Designing a Nanobody Against the Flagellar Chaperone FliS

The site considered here, on the flagellar secretion chaperone FliS from Opitutaceae, posed a problem of mixed chemistry. Its helices presented leucine, methionine and other nonpolar side chains close to arginine, lysine, glutamate and asparagine. A binder had to cover the oily surface while accommodating polar groups that are costly to remove from water.

The target sequence was: MNHAHEFARIYQAQAVLTTNPGNLVLMLYDGATRFINQAIDADSESDETVRIQRMHTYIVKAQNILIELRANLDFNAGGDYARDLDRLYDYYIRRLMQANLQKSTEPLNEVIGLLGQLRSGWAEMLLKQSANEPVCSVA

The starting nanobody, with 116 residues, was: QVQLVESGGGLVRTGGSLRLSCAASGSISGFSAFKWYRQAPGLQREWIATILKFEEPKYASSVEGRFTGSRENEETVYLYLNNLEPEDTAVYYCEVLILKTGESYWGQGTQVTVSS

Folding the sequences together gives this model.
């Protein structure tokens, strides 16, 4: 069942229609995840030379997105939060490098899981920001 | 400060082609996304394309297959308009969103007119 991939594609199209920089971050997370998934899919190539080259290509593309995210952190406004993100992105880049050196998918699956958690936090934060109505207390 | 200038609009016959360009007049520091919009007389502005550095361009269904976006460099993007129809007549606008600052800039627009 590919409903999760279809939802991500639809959400990504909606994010492209907005000017909110937080939605651009979500698009970059989704792009990095997509490239990592393509690297995982490349592991099933029967031609070893093609497999190695495709894994390398997609891993590097994911790393380039993470490098761009780091370069665009605002440490003055973000303080310790921006420093935490920088350390997380650095970790993801290093794990992707290990996957590329080993031609192993285990570090790729790890980074997808971690990136998914980070994405979920950003998406939840953006949804709360878009809600302008007062929330009545239920208690 | 970033100023965007669209160019390449004009009058073209049905089935014709045009290349629009959008150029920033200042340096863009950091990651940016370019978007193309159009607005026909009496209608709301319509998103038509987004051009990102790391992915293939995305298009509205109304223009997919006929329009192609590309990025020349950090400050310049193109939109190739092919197989133009009278319904494509509009002012075409470019927007850039700069991730680091959250700032967005718009161009003045370029007129595209498609005659039968």
């Amino acid at each position: 069942m590919n409903h999760a991939h279809e939802f991500a594609r639809i959400y990504q199209a909606q994010a492209v229609l907005t000017t909110n920089p937080g939605n651009l971050v979500l698009m970059l997370y989704d792009g990095a995840t997509r490239f990592i998934n393509q690297a995982i899919d490349a592991d099933s190539e029967s031609d070893e030379t093609v497999r190695i080259q495709r894994m390398h290509t997609y891993i590097v593309k994911a790393q380039n997105i993470l490098i761009e995210l780091r370069a665009n952190l605002d440490f003055n406004a973000g303080g310790d939060y921006a420093r935490d993100l920088d350390r997380l992105y650095d970790y993801y880049i290093r794990r992707l490098m290990q996957a590329n050196l080993q031609k192993s998918t285990e570090p790729l699956n790890e980074v997808i899981g971690l990136l998914g958690q980070l994405r979920s936090g950003w998406a939840e934060m953006l949804l709360k920001q878009s809600a302008n109505e007062p929330v009545c207390s239920v208690a | 400060q970033v100023q965007l200038v669209e160019s390449g609009g004009g009058l073209v016959r049905t089935g014709g082609s045009l290349r629009l360009s959008c150029a920033a007049s200042g340096s863009i520091s950091g990651f940016s996304a370019f978007k193309w919009y159009r607005q026909a007389p009496g209608l709301q502005r319509e998103w038509i394309a987004t051009i990102l550095k790391f992915e293939e361009p995305k298009y509205a269904s109304s223009v997919e297959g006929r329009f192609t976006g590309s990025r020349e460099n950090e400050e310049t993007v193109y939109l190739y308009l092919n197989n133009l129809e009278p319904e494509d007549t509009a002012v075409y606008y470019c927007e850039v969103l700069i991730l680091k600052t959250g700032e967005s800039y718009w161009g003045q627009g370029t007129q595209v007119t498609v005659s039968s």

Residues are numbered sequentially along each chain, not by an antibody scheme. All mutations were in the binder's three recognition loops, CDR1 to CDR3, and each mutant was built from and compared with the best design so far. The structures and binding effects are model predictions, and experiments might show something different.

1. The first mutant combined Gly30Phe in CDR1 with Glu55Arg in CDR2. Gly30 had grazed target Glu68 and Asn72, while Glu55 had formed a salt bridge with target Arg34. The pair was expected to make a far weaker binder, and no reliable complex emerged. Arginine may have been repelled by target Arg34, or phenylalanine may have been too bulky for the glycine's place. Neither mutation was kept.

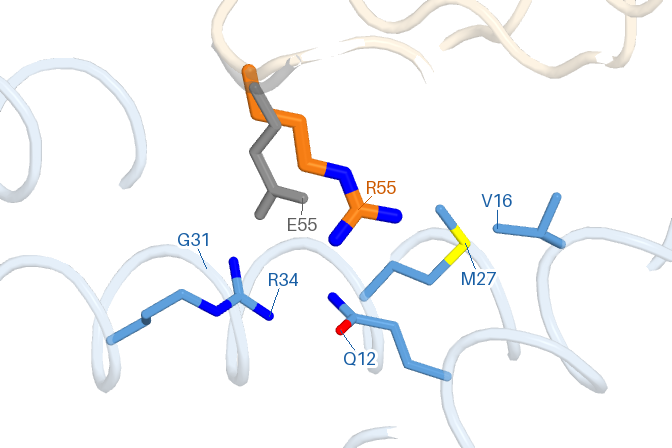
Glu55Arg is laid onto the earlier pose near target Gly31 and Arg34, with the old side chain gray, the new one orange and target residues blue. In every panel, a dashed line is a polar contact in that particular model; the text goes by what most predictions agree on, which may be fewer bonds.

2. Leu97Ile altered a CDR3 residue that had rested against target Pro21 and Leu24. This mutant was expected to be a stronger binder and became the best design so far. Ile97 met target Asn20 and Pro21, binder Thr50 reached target Met27, and binder Leu99 lost touch with target Pro21. Isoleucine branches closer to the backbone than leucine, which may have seated the loop better without sacrificing nonpolar character.

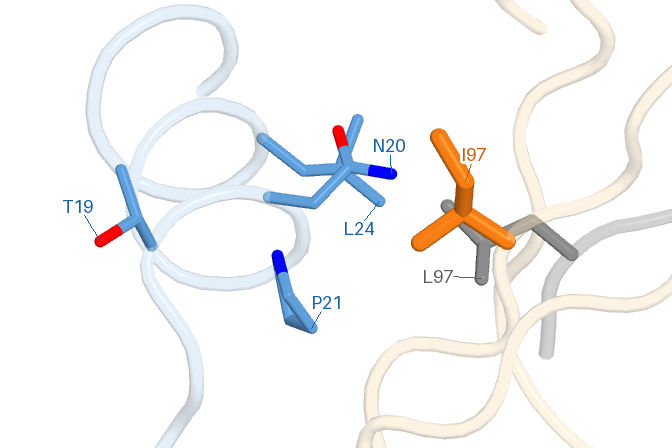
Leu97Ile is shown with target Asn20, Pro21 and Leu24.

3. Glu55Asp shortened the CDR2 acid that paired with target Arg34 and, by this stage, hydrogen-bonded to the backbone of target Gly31. Predicted binding was essentially unchanged, and glutamate stayed. Asp55 kept the salt bridge but not the hydrogen bond; binder Leu99 regained target Pro21, while binder Lys100 left target Asn72. Either acid apparently could supply the negative charge.

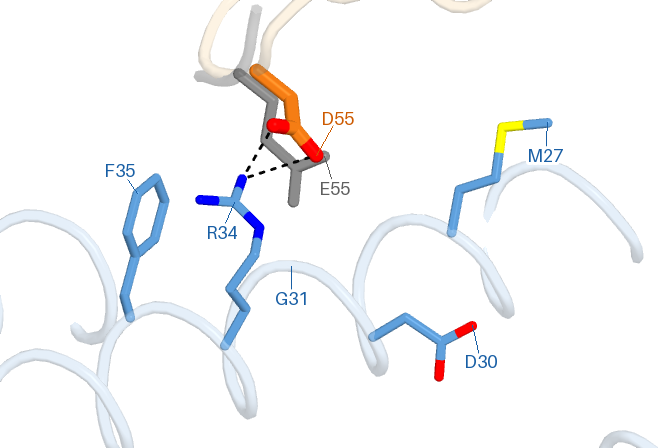
Glu55Asp is shown with target Gly31, Arg34 and Phe35.

4. Lys58Ser in CDR2 was paired with Leu99Ile in CDR3. Lys58 had lain near the like charge of target Arg34, and Leu99 against target Leu24 and Asn72. A far weaker binder was expected, so both mutations were dropped. The mutant could not be placed on the target with confidence. Any relief of charge repulsion was perhaps outweighed by a poor fit of isoleucine at 99, although the two effects could not be separated.

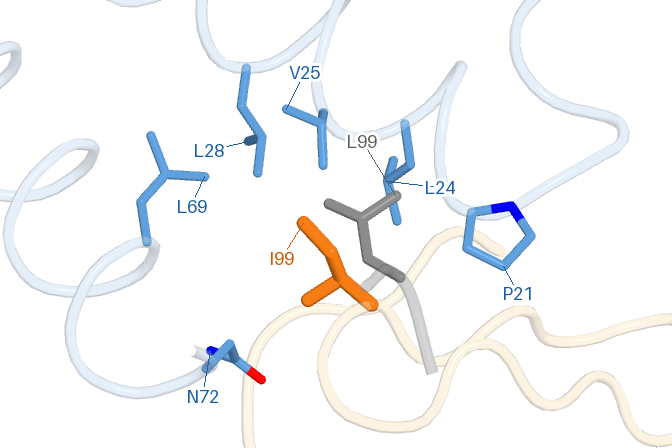
Leu99Ile is shown with target Pro21, Leu24, Val25 and Asn72.

5. Pro57Val replaced a CDR2 proline that had no persistent contact with the target. The result was expected to be a stronger binder and was carried forward. Val57 only brushed target Met27, but the whole nanobody shifted. Binder Leu52 and Phe54 gained target Leu28, binder Phe31 left target Leu24, and binder Glu55 exchanged target Arg34 for Lys61 as its salt-bridge partner. Removing the proline ring probably freed the backbone to present its neighbors more favorably.

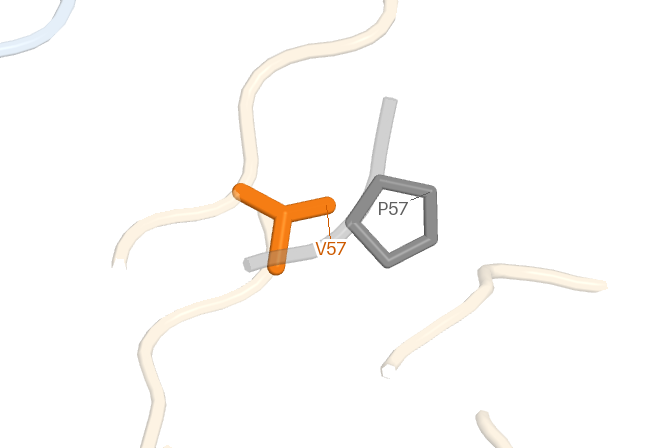
Pro57Val is shown with no target residue close enough to be drawn.

6. Lys53Pro in CDR2 accompanied Lys100Arg in CDR3. Lys53 had made glancing contact with target Glu68, and Lys100 had lain against target Asn72. The mutant was expected to be a much weaker binder and was set aside. Its position on the target was uncertain. Proline could have distorted CDR2 while removing a positive charge near an acid, but the larger head of arginine might also have interfered.

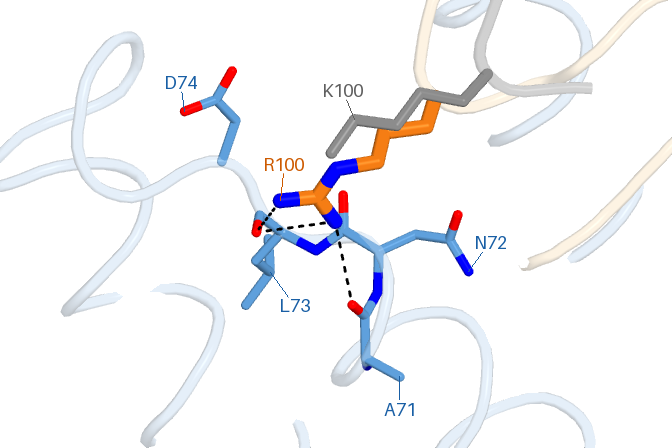
Lys100Arg is shown with target Ala71, Asn72, Leu73 and Asp74.

7. Phe54Asp and Glu55Ala changed adjacent CDR2 residues. Phe54 had spanned target Leu28, Asn64, Ile65 and Glu68, and Glu55 had paired with target Lys61. Predicted binding fell sharply, leaving the best design so far in place. No dependable pose was found. The pair removed a broad aromatic surface and a salt bridge, and it probably brought an unwelcome acid near target Glu68.

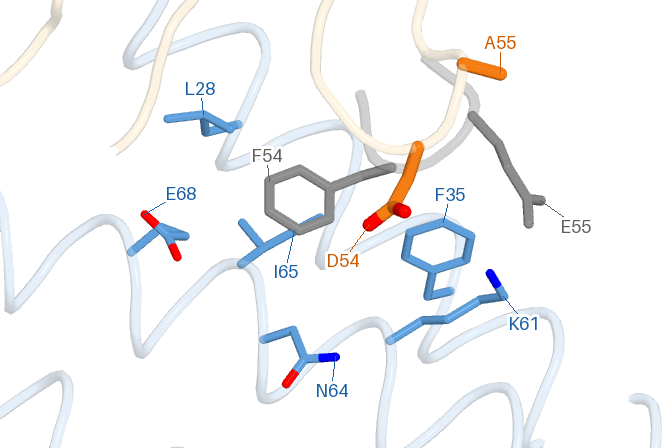
Phe54Asp and Glu55Ala are shown with target Leu28, Lys61, Asn64, Ile65 and Glu68.

8. Lys35Leu replaced a CDR1 side chain that hydrogen-bonded to target Asn20. This mutant was expected to be a weaker binder and was not retained. Leu35 merely skimmed target Thr18 and Met27, and the pose moved. Binder Glu55 returned from target Lys61 to Arg34, and binder Phe54 and Glu56 lost target Leu28 and Gly31, respectively, though binder Phe31 regained target Leu24. In this background, the lysine may have helped hold the nanobody's orientation.

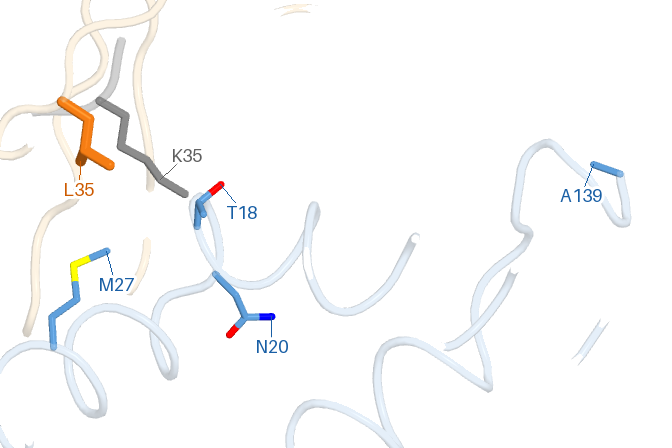
Lys35Leu is shown with target Thr18, Asn20 and Met27.

9. Glu56Ile in CDR2 was combined with Glu103Ala in CDR3. Glu56 had touched target Gly31 and formed a salt bridge with target Arg34, whereas Glu103 had no lasting target contact. Together they were expected to give a stronger binder, which became the best design so far. Ile56 covered target Met27, Leu28 and Gly31, while Ala103 stayed clear of the target. Glycine leaves room on a helix face, and filling it with a nonpolar group plausibly repaid the lost salt bridge. Neither mutation was tried alone, so the credit remained shared.

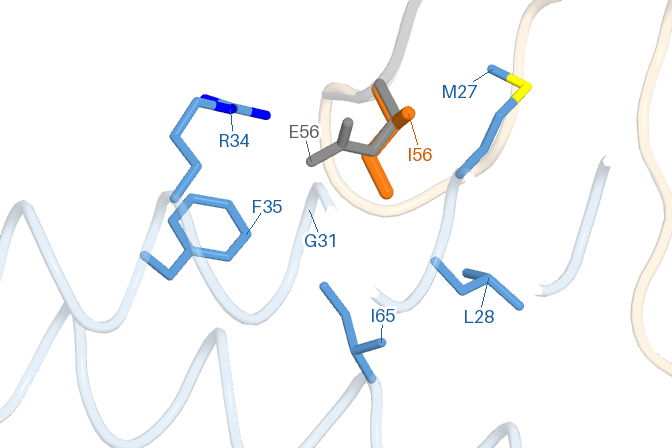
Glu56Ile is shown with target Met27, Leu28, Gly31 and Arg34.

10. Thr50Asn in CDR2 and Leu99Gln in CDR3 introduced two amides. Thr50 had contacted target Met27, and Leu99 by now reached target Pro21, Leu24, Val25 and Asn72. A weaker binder was expected, and neither mutation was adopted. Asn50 kept target Met27 and added a hydrogen bond to the backbone of target Thr18, but Gln99 retained only target Leu24, and binder Lys58 lost target Met27. The new bond apparently did not make up for the reduced nonpolar contact.

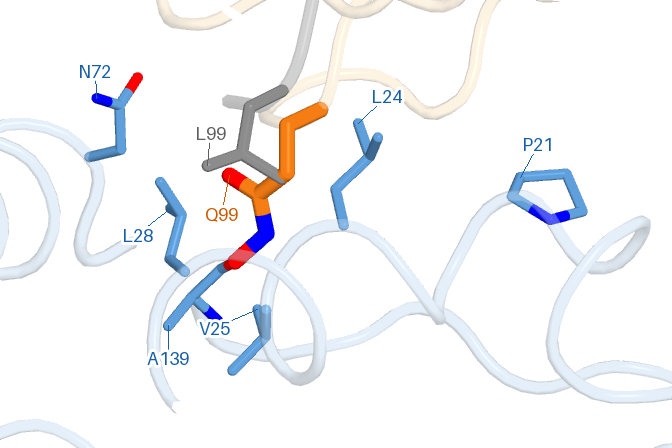
Leu99Gln is shown with target Pro21, Leu24, Val25 and Asn72.

11. Phe31Asn in CDR1 came with Leu52Asp in CDR2. Phe31 had lain against target Leu28 and Glu68, with a backbone hydrogen bond to target Asn72, and Leu52 had covered target Met27 and Leu28. The mutant was expected to be a far weaker binder and was discarded. It yielded no trustworthy complex. Both mutations put polar groups against target Leu28, where they would probably have lost water without gaining partners.

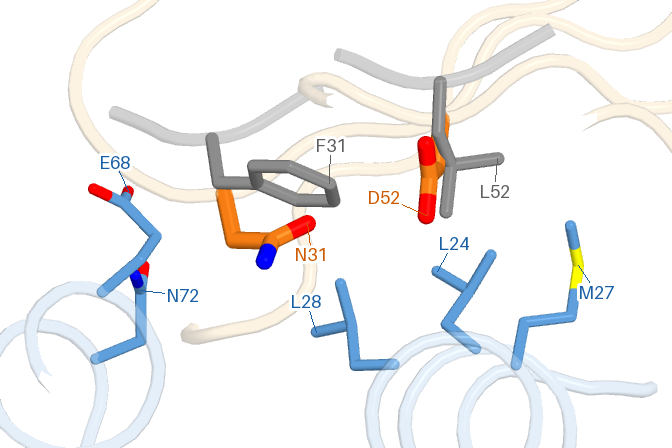
Phe31Asn and Leu52Asp are shown with target Met27, Leu28, Glu68 and Asn72.

12. Ile56Met changed the CDR2 residue lying across target Met27, Leu28 and Gly31. The expectation was a weaker binder, so isoleucine remained. Met56 kept target Leu28 and Gly31 but traded target Met27 for Ile65. Both side chains are nonpolar, which suggested that the compact, branched shape fitted better than a long, flexible one.

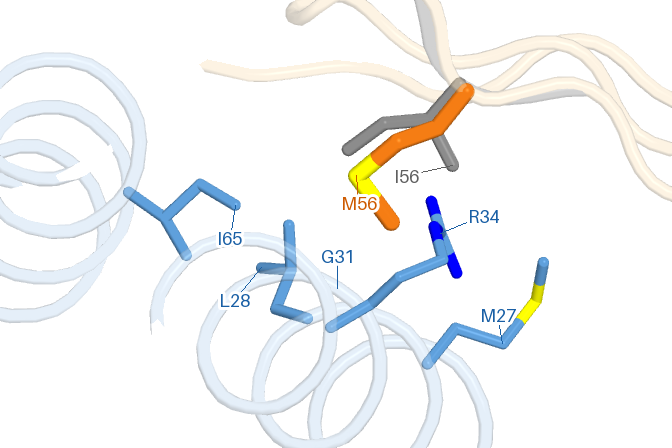
Ile56Met is shown near target Met27, Leu28, Gly31 and Ile65, with the old binder laid onto the new pose.

13. Leu99Phe enlarged the CDR3 side chain that met target Pro21, Leu24, Val25 and Asn72. The mutant was expected to bind about as well as before, and leucine was kept. Phe99 exchanged target Pro21 for Tyr11; binder Ile97 lost its contact with target Leu24, while binder Glu55 gained target Phe35. The ring seemed to redistribute contacts without a net benefit.

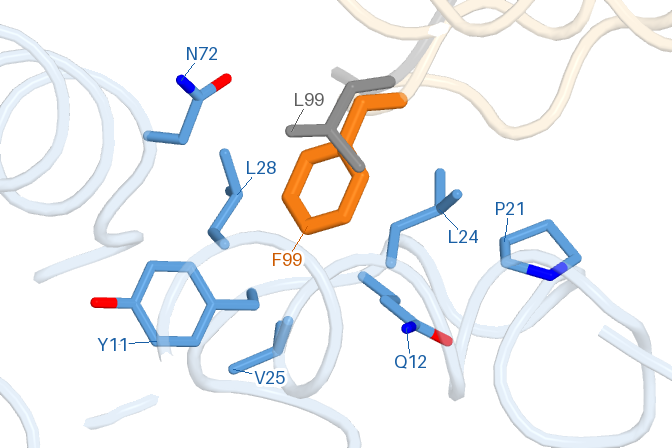
Leu99Phe is shown with target Tyr11, Pro21, Leu24, Val25 and Asn72.

14. Lys35Leu in CDR1 was tried again, now with Thr50Ile in CDR2. Lys35 had hydrogen-bonded to target Asn20, and Thr50 had touched target Met27. Predicted binding hardly changed, and the best design so far stood. Leu35 only grazed target Thr18, Ile50 stayed against target Met27, and binder Glu55 gained target Phe35. Isoleucine may have offset the lost hydrogen bond, but the background had also changed since mutant 8, so compensation was not established.

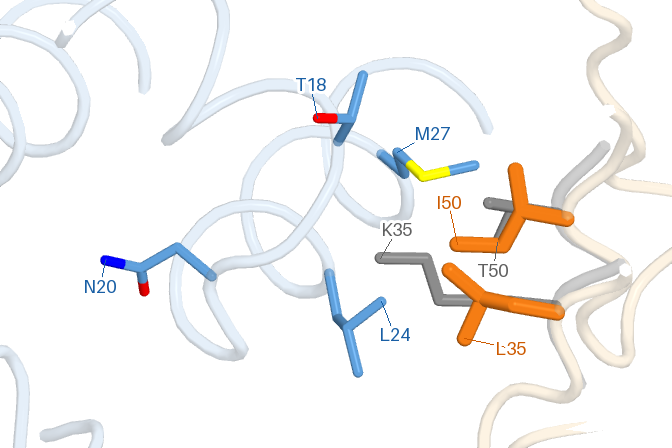
Thr50Ile and Lys35Leu are shown with target Thr18, Asn20, Leu24 and Met27.

15. Phe31Ile in CDR1 was joined by Ile56Ser in CDR2. Phe31 had engaged target Leu28, Glu68 and Asn72, and Ile56 had covered target Met27, Leu28 and Gly31. This pair was expected to make a weaker binder and was not carried forward. Ile31 made no consistent contact, and Ser56 hydrogen-bonded to target Arg34. New contacts by binder Leu52, Lys53 and Lys100 apparently could not replace two side chains that had covered target Leu28.

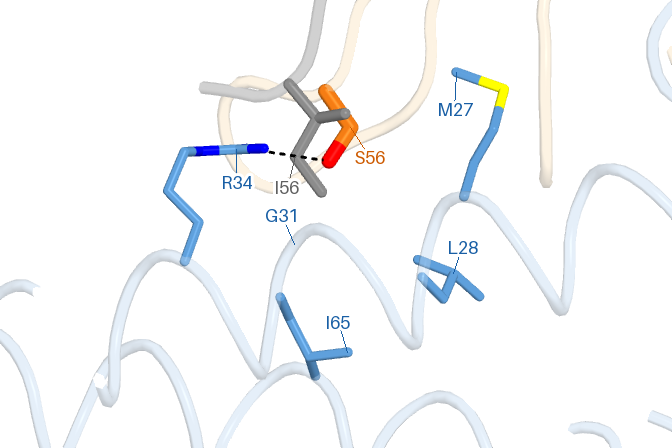
Ile56Ser is shown with target Met27, Leu28, Gly31 and Arg34.

16. Ile56Asn in CDR2 was paired with Glu95Lys in CDR3. Ile56 had spanned target Met27, Leu28 and Gly31, while Glu95 had lightly touched target Asn20. A far weaker binder was expected, and both mutations were rejected. Asn56 contacted target Met27 and hydrogen-bonded to its backbone but left target Leu28 and Gly31. Lys95 brushed target Thr18, binder Leu99 gained target Tyr11, and binder Ile97 lost target Leu24. Reduced nonpolar coverage probably contributed, although the charge reversal may also have mattered.

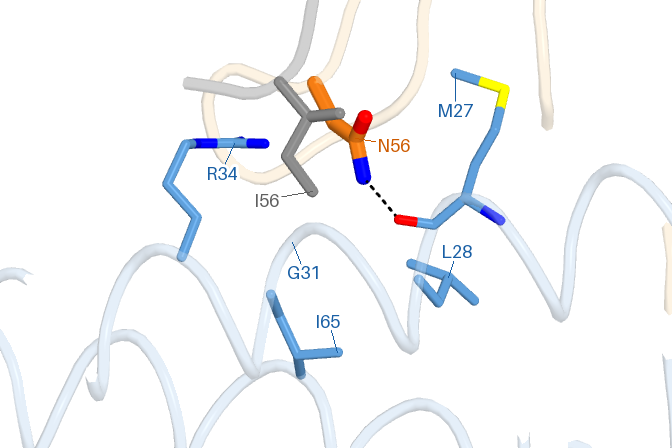
Ile56Asn is shown with target Met27, Leu28, Gly31 and Arg34.

The best design overall was mutant 9, which carried Glu56Ile, Pro57Val, Leu97Ile and Glu103Ala. It was expected to be a far stronger binder than the starting nanobody, and its interface was predicted with confidence.

Its sequence was: QVQLVESGGGLVRTGGSLRLSCAASGSISGFSAFKWYRQAPGLQREWIATILKFEIVKYASSVEGRFTGSRENEETVYLYLNNLEPEDTAVYYCEVIILKTGASYWGQGTQVTVSS

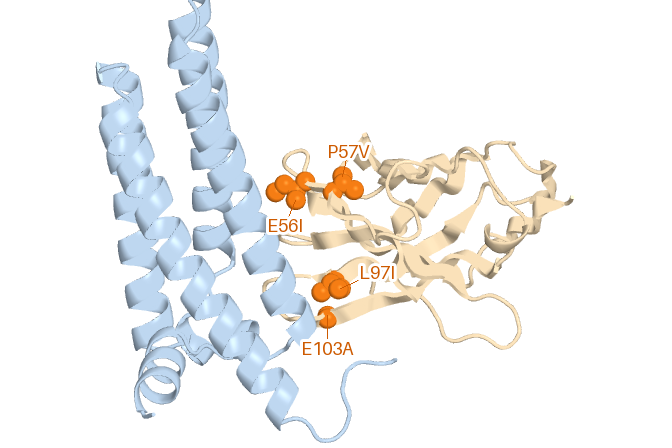
The final complex is shown with the target pale blue, the binder pale orange and the side chains that differ from the start as orange spheres.

The predictions favored nonpolar coverage of the target's helical surface from Pro21 to Gly31. Target Leu28 was surrounded by binder Phe31, Leu52, Phe54 and Ile56, suggesting aromatic rings at 31 and 54, an aliphatic side chain at 52 and a compact, branched one at 56. Near target Pro21, Leu24 and Val25, isoleucine was preferred to leucine at binder position 97, and either leucine or phenylalanine served at 99. Valine was preferred to proline at 57, probably for its effect on the loop.

Polar partners lay around this center, with binder Lys35 meeting target Asn20, binder Lys53 meeting target Glu68, and binder Glu55 meeting target Lys61. The predictions argued against replacing the central nonpolar residues with polar ones, even for a new hydrogen bond, and against losing the acid at binder position 55 or placing proline at 53. These cautions came from paired mutations, so they applied more firmly to the combinations than to any single residue.